Biochemist: The target is a nuclear transport factor 2 family protein from Halobacteria, possibly just one domain of it. The site is a face of β-strands with adjoining loops.

Target sequence: MATLQAATTSNGVTVIDVQAVRELCESYCFGTLDWEVDDNDRLSIWGYDAFEVYGRRENGLPDYEAGQRTHEFLRALATYVEEDDELDIQTAGFTKCRFPVLASRYVVRHGDVLRADLRTLEPIED

Starting binder sequence: GNIPEDYEALKNMSEDELLDLMERMISEMKEEAARSPRSPKSPGAPSPAALSFLFEIVERILELRAQ

Structure prediction before any mutation:
């Protein structure tokens, strides 16, 4: 019943501390989404899943019981985004029963994270 | 202003047709990504243009549901 059909993509955002960003990303679980920091110090996130970030359980699997940590991850990431750049993460999809549809966008700037569920950006909330 | 022909077609589709289109687009994107891997580690990323069009589809579905 909870089968999701979704796609997530981002641009490549320049980061100011590649090692810190790798350690940050490695400390979270992104489901089936991939992330990469390329040779130009740009972070990208993409895949065929919703953009939902979780912590790790002791066995290394996502800690779904603790709930999403998406905003926590994005706030931490924002400190490493270059001041003249931004990461724009977009997701679209729907569930198997077709009632819920998903369209979301996160924009991560240096020190700031915004969200829109379609067109309007707003600062994220706790 | 001008409305792209793809966006004009969306306004004439039913909710079921829009959902069928989304499912087909995502399936085709996944198949293409699997055929053209970006690296040894991962498949190709969904294109930003494809995501933008999917956003328009979701917007149209939500408009129909609000009627």
């Amino acid at each position: 019943m909870a089968t999701l059909q979704a796609a997530t993509t981002s641009n490549g955002v320049t980061v100011i501390d590649v090692q810190a960003v790798r350690e940050l990303c490695e400390s979270y679980c992104f489901g089936t989404l991939d992330w990469e920091v390329d040779d130009n110090d740009r972070l990208s996130i993409w895949g065929y899943d919703a953009f939902e970030v979780y912590g790790r359980r002791e066995n290394g699997l996502p800690d779904y019981e603790a709930g999403q940590r998406t905003h926590e991850f994005l706030r931490a990431l924002a400190t490493y985004v270059e001041e003249d750049d931004e990461l724009d993460i977009q997701t679209a999809g729907f569930t198997k029963c077709r009632f819920p549809v998903l369209a979301s966008r996160y924009v991560v700037r240096h020190g700031d994270v915004l969200r829109a569920d379609l067109r309007t950006l707003e600062p994220i909330e706790d | 202003g001008n409305i792209p022909e793809d966006y004009e077609a969306l306004k004439n589709m039913s909710e079921d047709e829009l959902l069928d289109l989304m499912e087909r687009m995502i399936s085709e994107m996944k198949e293409e990504a699997a055929r053209s891997p970006r690296s040894p580690k991962s498949p190709g990323a969904p294109s930003p243009a494809a995501l933008s069009f999917l956003f328009e589809i979701v917007e149209r579905i939500l408009e129909l549901r609000a009627q």

How does the binder sit there?

Structural biologist: Its second and third helices and the loop between them lie against that face. All structures and binding effects here come from computation rather than measurement. Each design is compared with the baseline, the best binder so far.

Biochemist: What do the binder substitutions I26V and P43M do?

Structural biologist: They are predicted to be harmful. In the second helix, the shorter Val26 touches target Gln5 instead of Phe94. In the loop, Met43 loses proline's backbone hydrogen bond to target Trp46. Binder Gly44 gains one to target Tyr48, apparently without compensating.

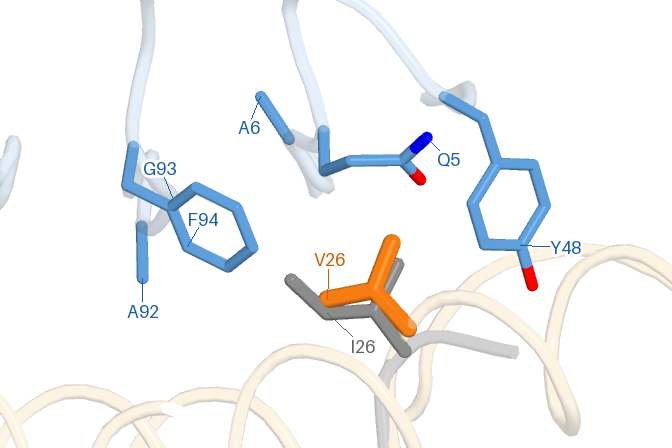
I26V near target Gln5 and Phe94, with the old side chain gray, the new one orange and target residues blue. Throughout, dashed lines are the polar contacts of just the one model drawn; some don't hold up in repeat predictions, and the text doesn't count them.

Biochemist: What about L54I and F55L, in the third helix?

Structural biologist: The predicted effect is negative. Ile54 still meets target Ala92, while Leu55 gives up the ring's contacts with target Thr91 and Ser104. Binder Leu51 and Val58 also lose contacts, so the helix may sit less snugly.

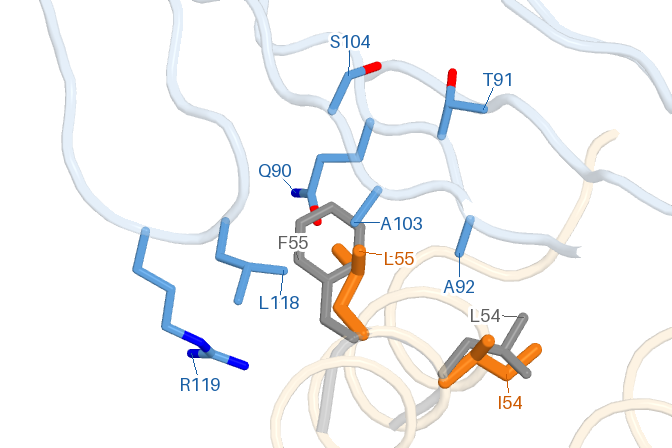
L54I and F55L beside target Gln90, Ala92 and Ala103.

Biochemist: And I61F with R65H, farther along that helix?

Structural biologist: This design is predicted to be harmful. Phe61 rests on target Pro100 rather than Val101. Histidine, probably too short, loses Arg65's hydrogen bonding to the backbone of target Arg98 and Phe99. The salt bridge from binder Glu59 to target Arg119 also disappears.

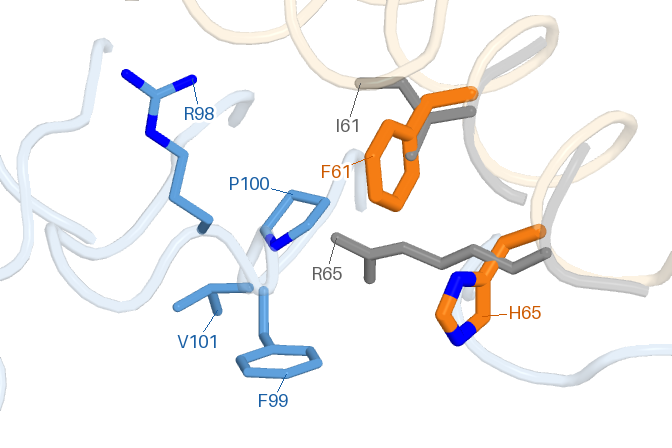
I61F and R65H near target Arg98, Phe99, Pro100 and Val101.

Biochemist: How do M29I and L51R fare?

Structural biologist: The predicted effect is strongly negative, with no reliable binding arrangement. In the baseline, Met29 contacts target Tyr48, and Leu51 nestles among target Ala7, Thr9, Gln90, Thr91 and Ala92. Burying a charge there could be costly, though either substitution might be responsible.

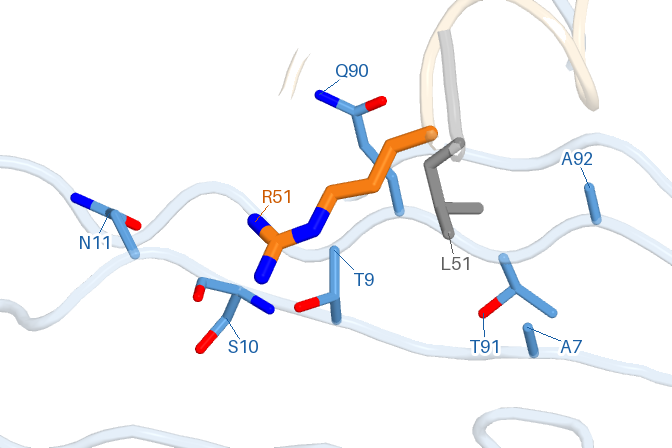
L51R, overlaid on the baseline pose, among target Ala7, Thr9 and Ala92.

Biochemist: Suppose we take F55K and L62G.

Structural biologist: They are predicted to be harmless, leaving things about level, and the baseline stays. Lys55 keeps contact with target Gln90 and Ala103 and hydrogen-bonds to the backbone of Ser104. Gly62 loses leucine's contact with target Val101. Neither original side chain seems indispensable, though a gain could mask a loss.

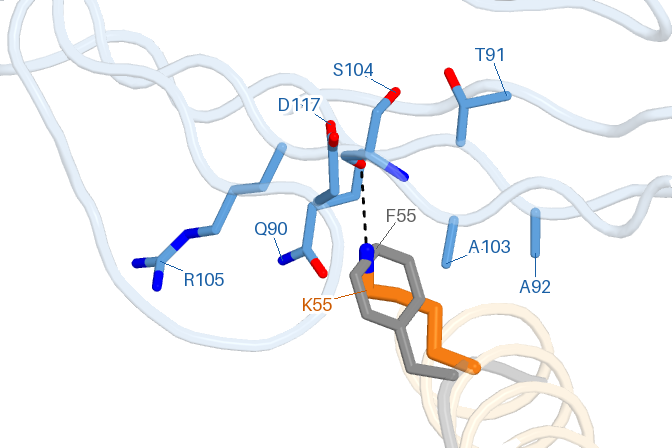
F55K beside target Gln90, Ala103 and Ser104.

Biochemist: What happens with I26N and F55S?

Structural biologist: They are predicted to be very harmful, and the binder cannot be placed with confidence. Small polar groups replace Ile26, which lay against target Phe94, and Phe55, which covered the strands around target Ala92. Together they probably remove too much hydrophobic surface.

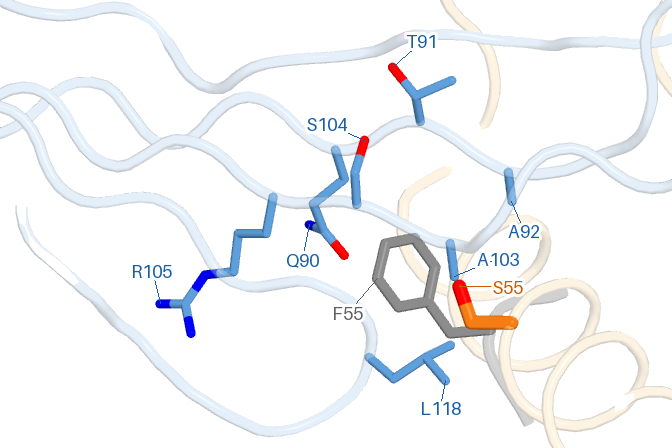
F55S near target Gln90, Ala92 and Ala103.

Biochemist: And K30W with L51N?

Structural biologist: The predicted effect is strongly negative, leaving the pose uncertain. Lys30 lay against target Tyr48, where tryptophan may be too bulky. Asn51 approaches leucine's size, but its amide may be poorly satisfied between target Ala7 and Ala92.

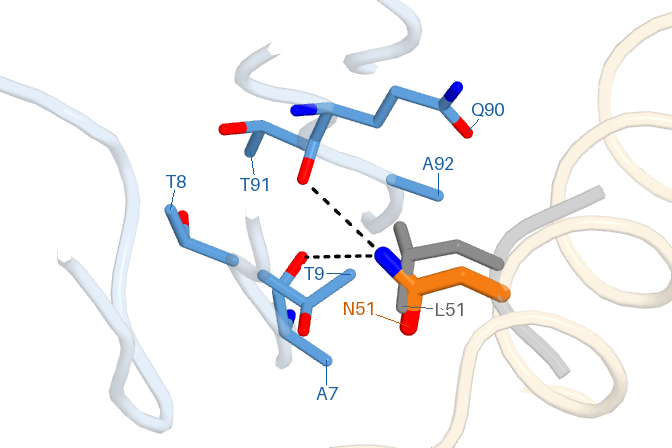
L51N among target Ala7, Thr9 and Ala92.

Biochemist: What comes of S39G and F55I?

Structural biologist: They are predicted to be very helpful, and this becomes the baseline. Ser39 had no stable contact, and Gly39 only grazes target Trp46. Ile55 keeps target Gln90 and Ala103, covering less than phenylalanine did. The larger changes lie elsewhere: binder Arg38 forms a salt bridge with target Asp34, Pro40 meets target Ser44, and Lys30 hydrogen-bonds to target Gln5, while binder Pro43 and Ala45 release target Trp46. Glycine's flexibility may let the loop resettle, but neither substitution can take sole credit.

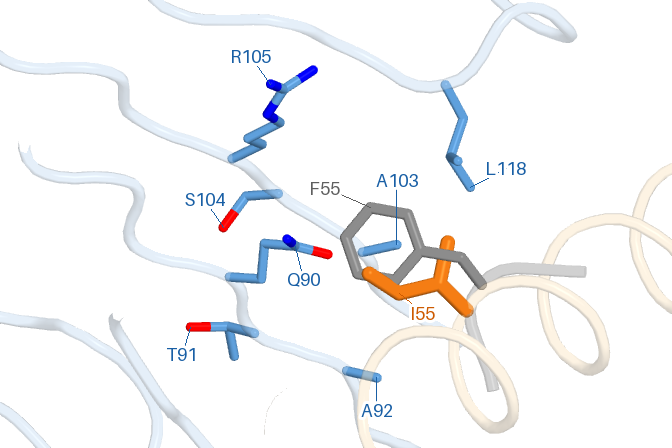
F55I beside target Gln90, Ala92 and Ala103.

Biochemist: From there, what do P46N and L51H do?

Structural biologist: The predicted effect is strongly negative, and no dependable pose emerges. Binder Pro46 fitted against target Trp46, Gly47 and Tyr48, with a backbone hydrogen bond to Thr9. Asparagine may loosen the loop, while histidine brings a polar ring into Leu51's close-fitting spot.

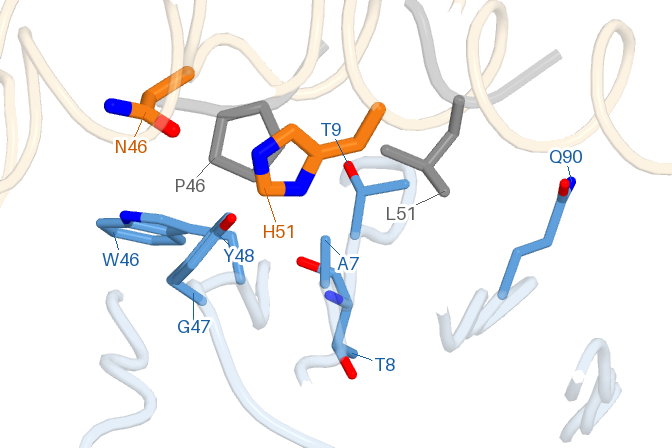
P46N and L51H near target Thr9, Trp46, Tyr48 and Gln90.

Biochemist: How about L19F and P48M?

Structural biologist: This pair is predicted to be helpful and is carried forward. In the second helix, Leu19 only brushed target Phe94 and Val101, whereas Phe19 presses against both and Arg98. Early in the third helix, Pro48 skimmed target Thr9, whereas Met48 lies along Thr9, Ser10 and Asp88. Both larger side chains seem to fill unused space at the interface's edges.

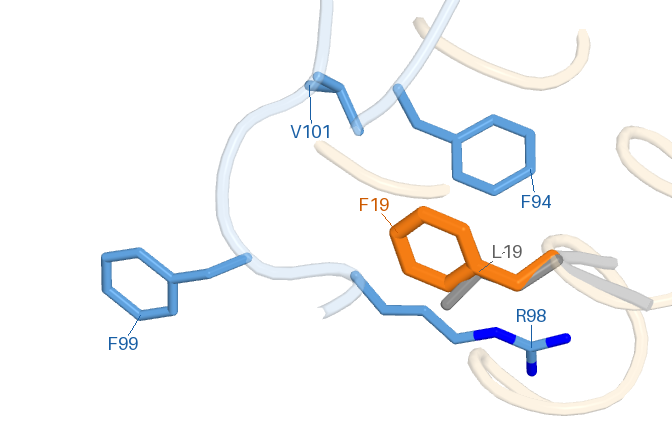
L19F beside target Phe94, Arg98 and Val101.

Biochemist: What about R38K with L54R?

Structural biologist: They are predicted to be very harmful, with no trustworthy placement. Lysine keeps the charge of Arg38, but may not reproduce its pairing with target Asp34. Leu54 lightly touched target Ala7 and Ala92, which offer arginine no countercharge.

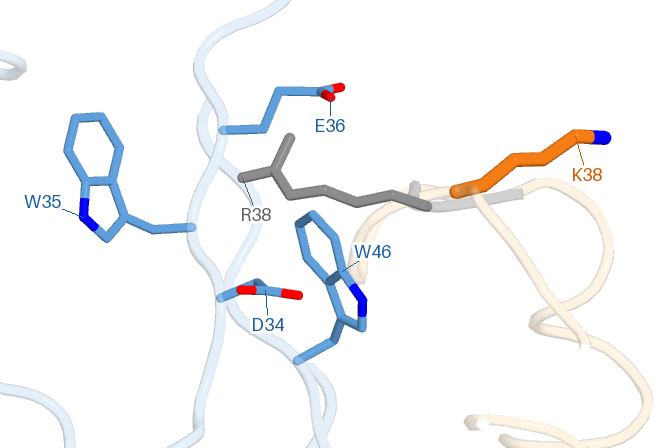
R38K, overlaid on the baseline pose, near target Asp34, Glu36 and Trp46.

Biochemist: And two arginines, M48R and E59R?

Structural biologist: The predicted effect is negative. Arg48 gains a salt bridge to target Asp88 and trades Ser10 for Asn11. Arg59, however, loses glutamate's salt bridge to target Arg119 and scarcely reaches Leu118. Bringing like charges together plausibly outweighs the new pairing.

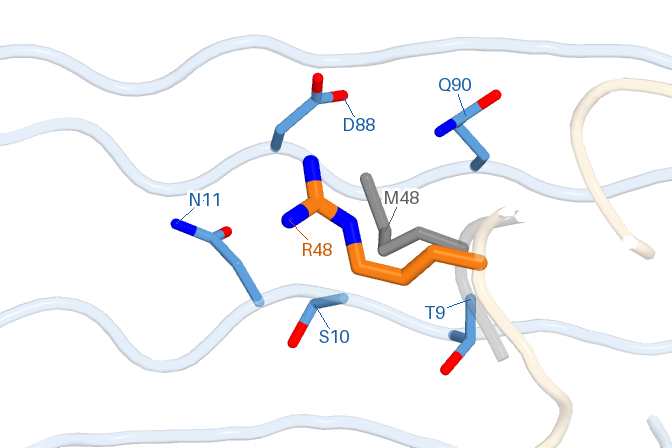
M48R near target Thr9, Asn11 and Asp88.

Biochemist: Where do L51Y and E59L leave us?

Structural biologist: They are predicted to be very harmful, and the binding arrangement is unresolved. Tyrosine may overfill Leu51's place against the target strands, and Leu59 cannot make glutamate's salt bridge to target Arg119.

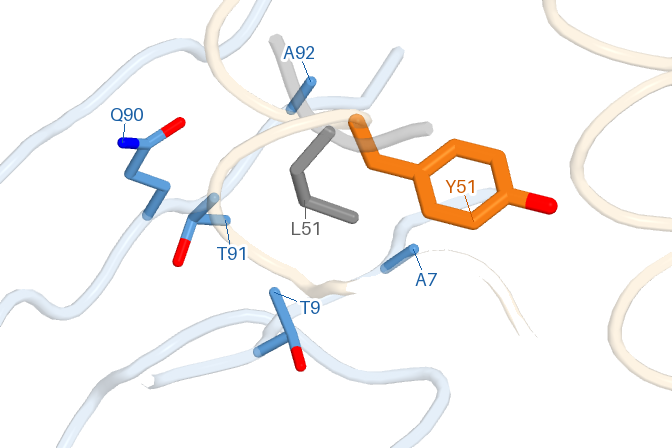
L51Y, overlaid on the baseline pose, among target Ala7, Thr9 and Ala92.

Biochemist: What do E23F and S52L bring?

Structural biologist: Their predicted effect is strongly negative, without a convincing pose. Glu23, in the second helix, both leaned on target Phe94 and paired with Arg98, and phenylalanine cannot supply the charge. Ser52 only grazed target Gln90, where leucine might crowd the third helix.

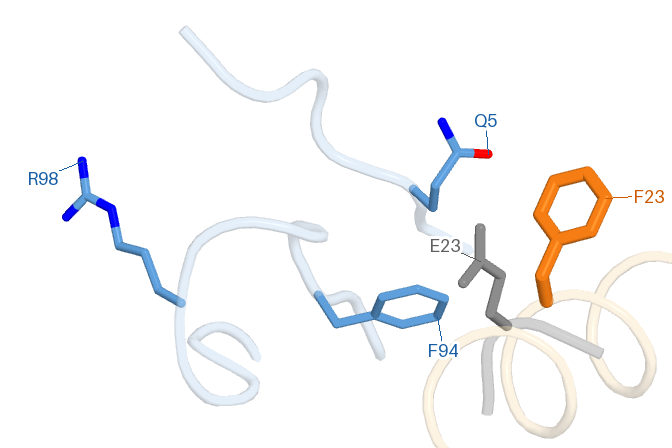
E23F beside target Gln5, Phe94 and Arg98.

Biochemist: Then L54Y and E56R?

Structural biologist: This design is predicted to be very harmful. Tyr54 does add contact, meeting target Ala92 and Gly93 and hydrogen-bonding to the backbone of Gln5, while position 56 stays clear of the target. But binder Arg38 swaps its salt bridge with target Asp34 for a hydrogen bond to Ser44, and binder Pro40 leaves target Ser44 and Trp46. The bulky ring may shift the binder at the loop's expense.

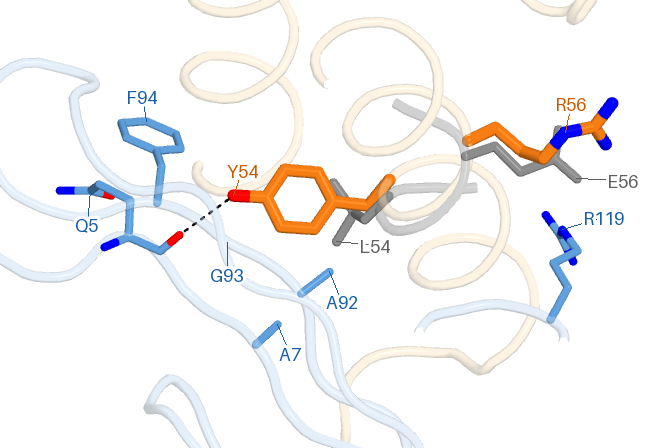
L54Y and E56R with target Gln5, Ala92, Gly93 and Arg119.

Biochemist: How do F19H and I26L turn out?

Structural biologist: The predicted effect is strongly negative, and the binder's position is uncertain. Histidine is smaller and more polar than Phe19, perhaps a poor match for target Phe94 and Val101. Leucine branches differently from Ile26, which in this baseline meets target Gln5 and Ala6.

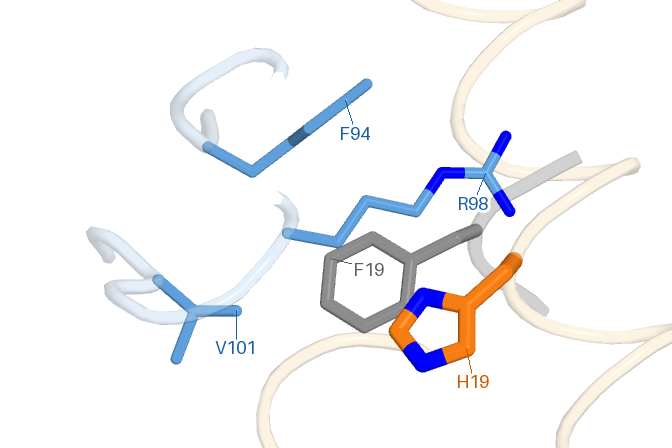
F19H, overlaid on the baseline pose, near target Phe94, Arg98 and Val101.

Biochemist: And M48L with I55V?

Structural biologist: They are predicted to be harmful. Leu48 keeps target Thr9 but loses Ser10 and Asp88. Val55 exchanges isoleucine's packing against target Gln90 for glancing contacts nearby, and binder Asp16 loses its backbone hydrogen bond with target Arg98. Both replacements may simply be too short.

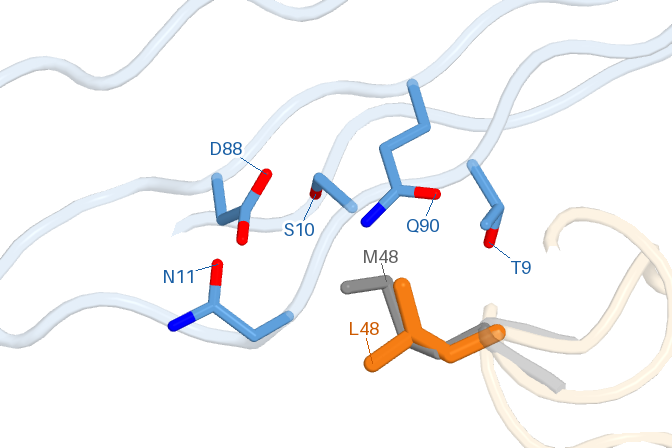
M48L near target Thr9, Ser10 and Asp88.

Biochemist: Which design is best overall?

Structural biologist: The one carrying L19F, S39G, P48M and F55I. It is predicted to be a large improvement on the start, with a confidently modelled interface.

Final binder sequence: GNIPEDYEALKNMSEDELFDLMERMISEMKEEAARSPRGPKSPGAPSMAALSFLIEIVERILELRAQ

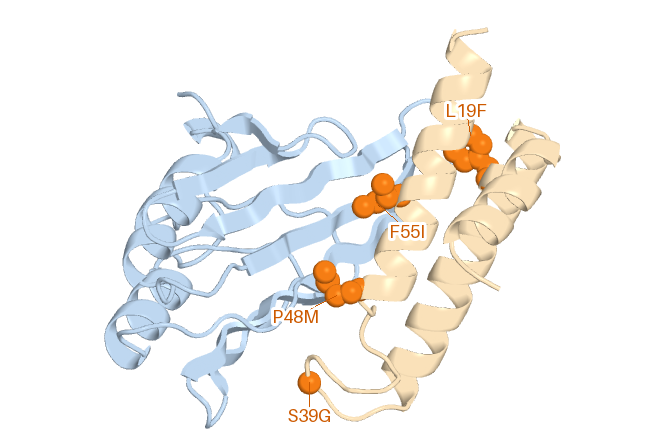
The final complex, with the target pale blue, the binder pale orange and side chains that differ from the start as orange spheres.

Biochemist: So what does this target want from a binder?

Structural biologist: Substitutions came in pairs, so single positions are read by inference. The predictions favor a compact hydrophobic center, with binder Leu51 against target Ala7 and Ala92, flanked by Ile26 and Leu54. At the edges they favor larger nonpolar side chains: binder Phe19 by target Phe94, and Met48 along target Thr9 and Ser10. Binder position 55 does best with isoleucine, though lysine appears tolerated.

They also favor binder Glu23 facing target Arg98, Glu59 facing target Arg119, Arg38 facing target Asp34, and Arg65 reaching the target's loop backbone. The binder's own loop does best with Gly39, and with Pro40 and Pro46 against target Trp46.

They argue against polar, charged or aromatic replacements for binder Leu51, bulky residues at 54, and giving up those salt bridges, even for new contacts elsewhere.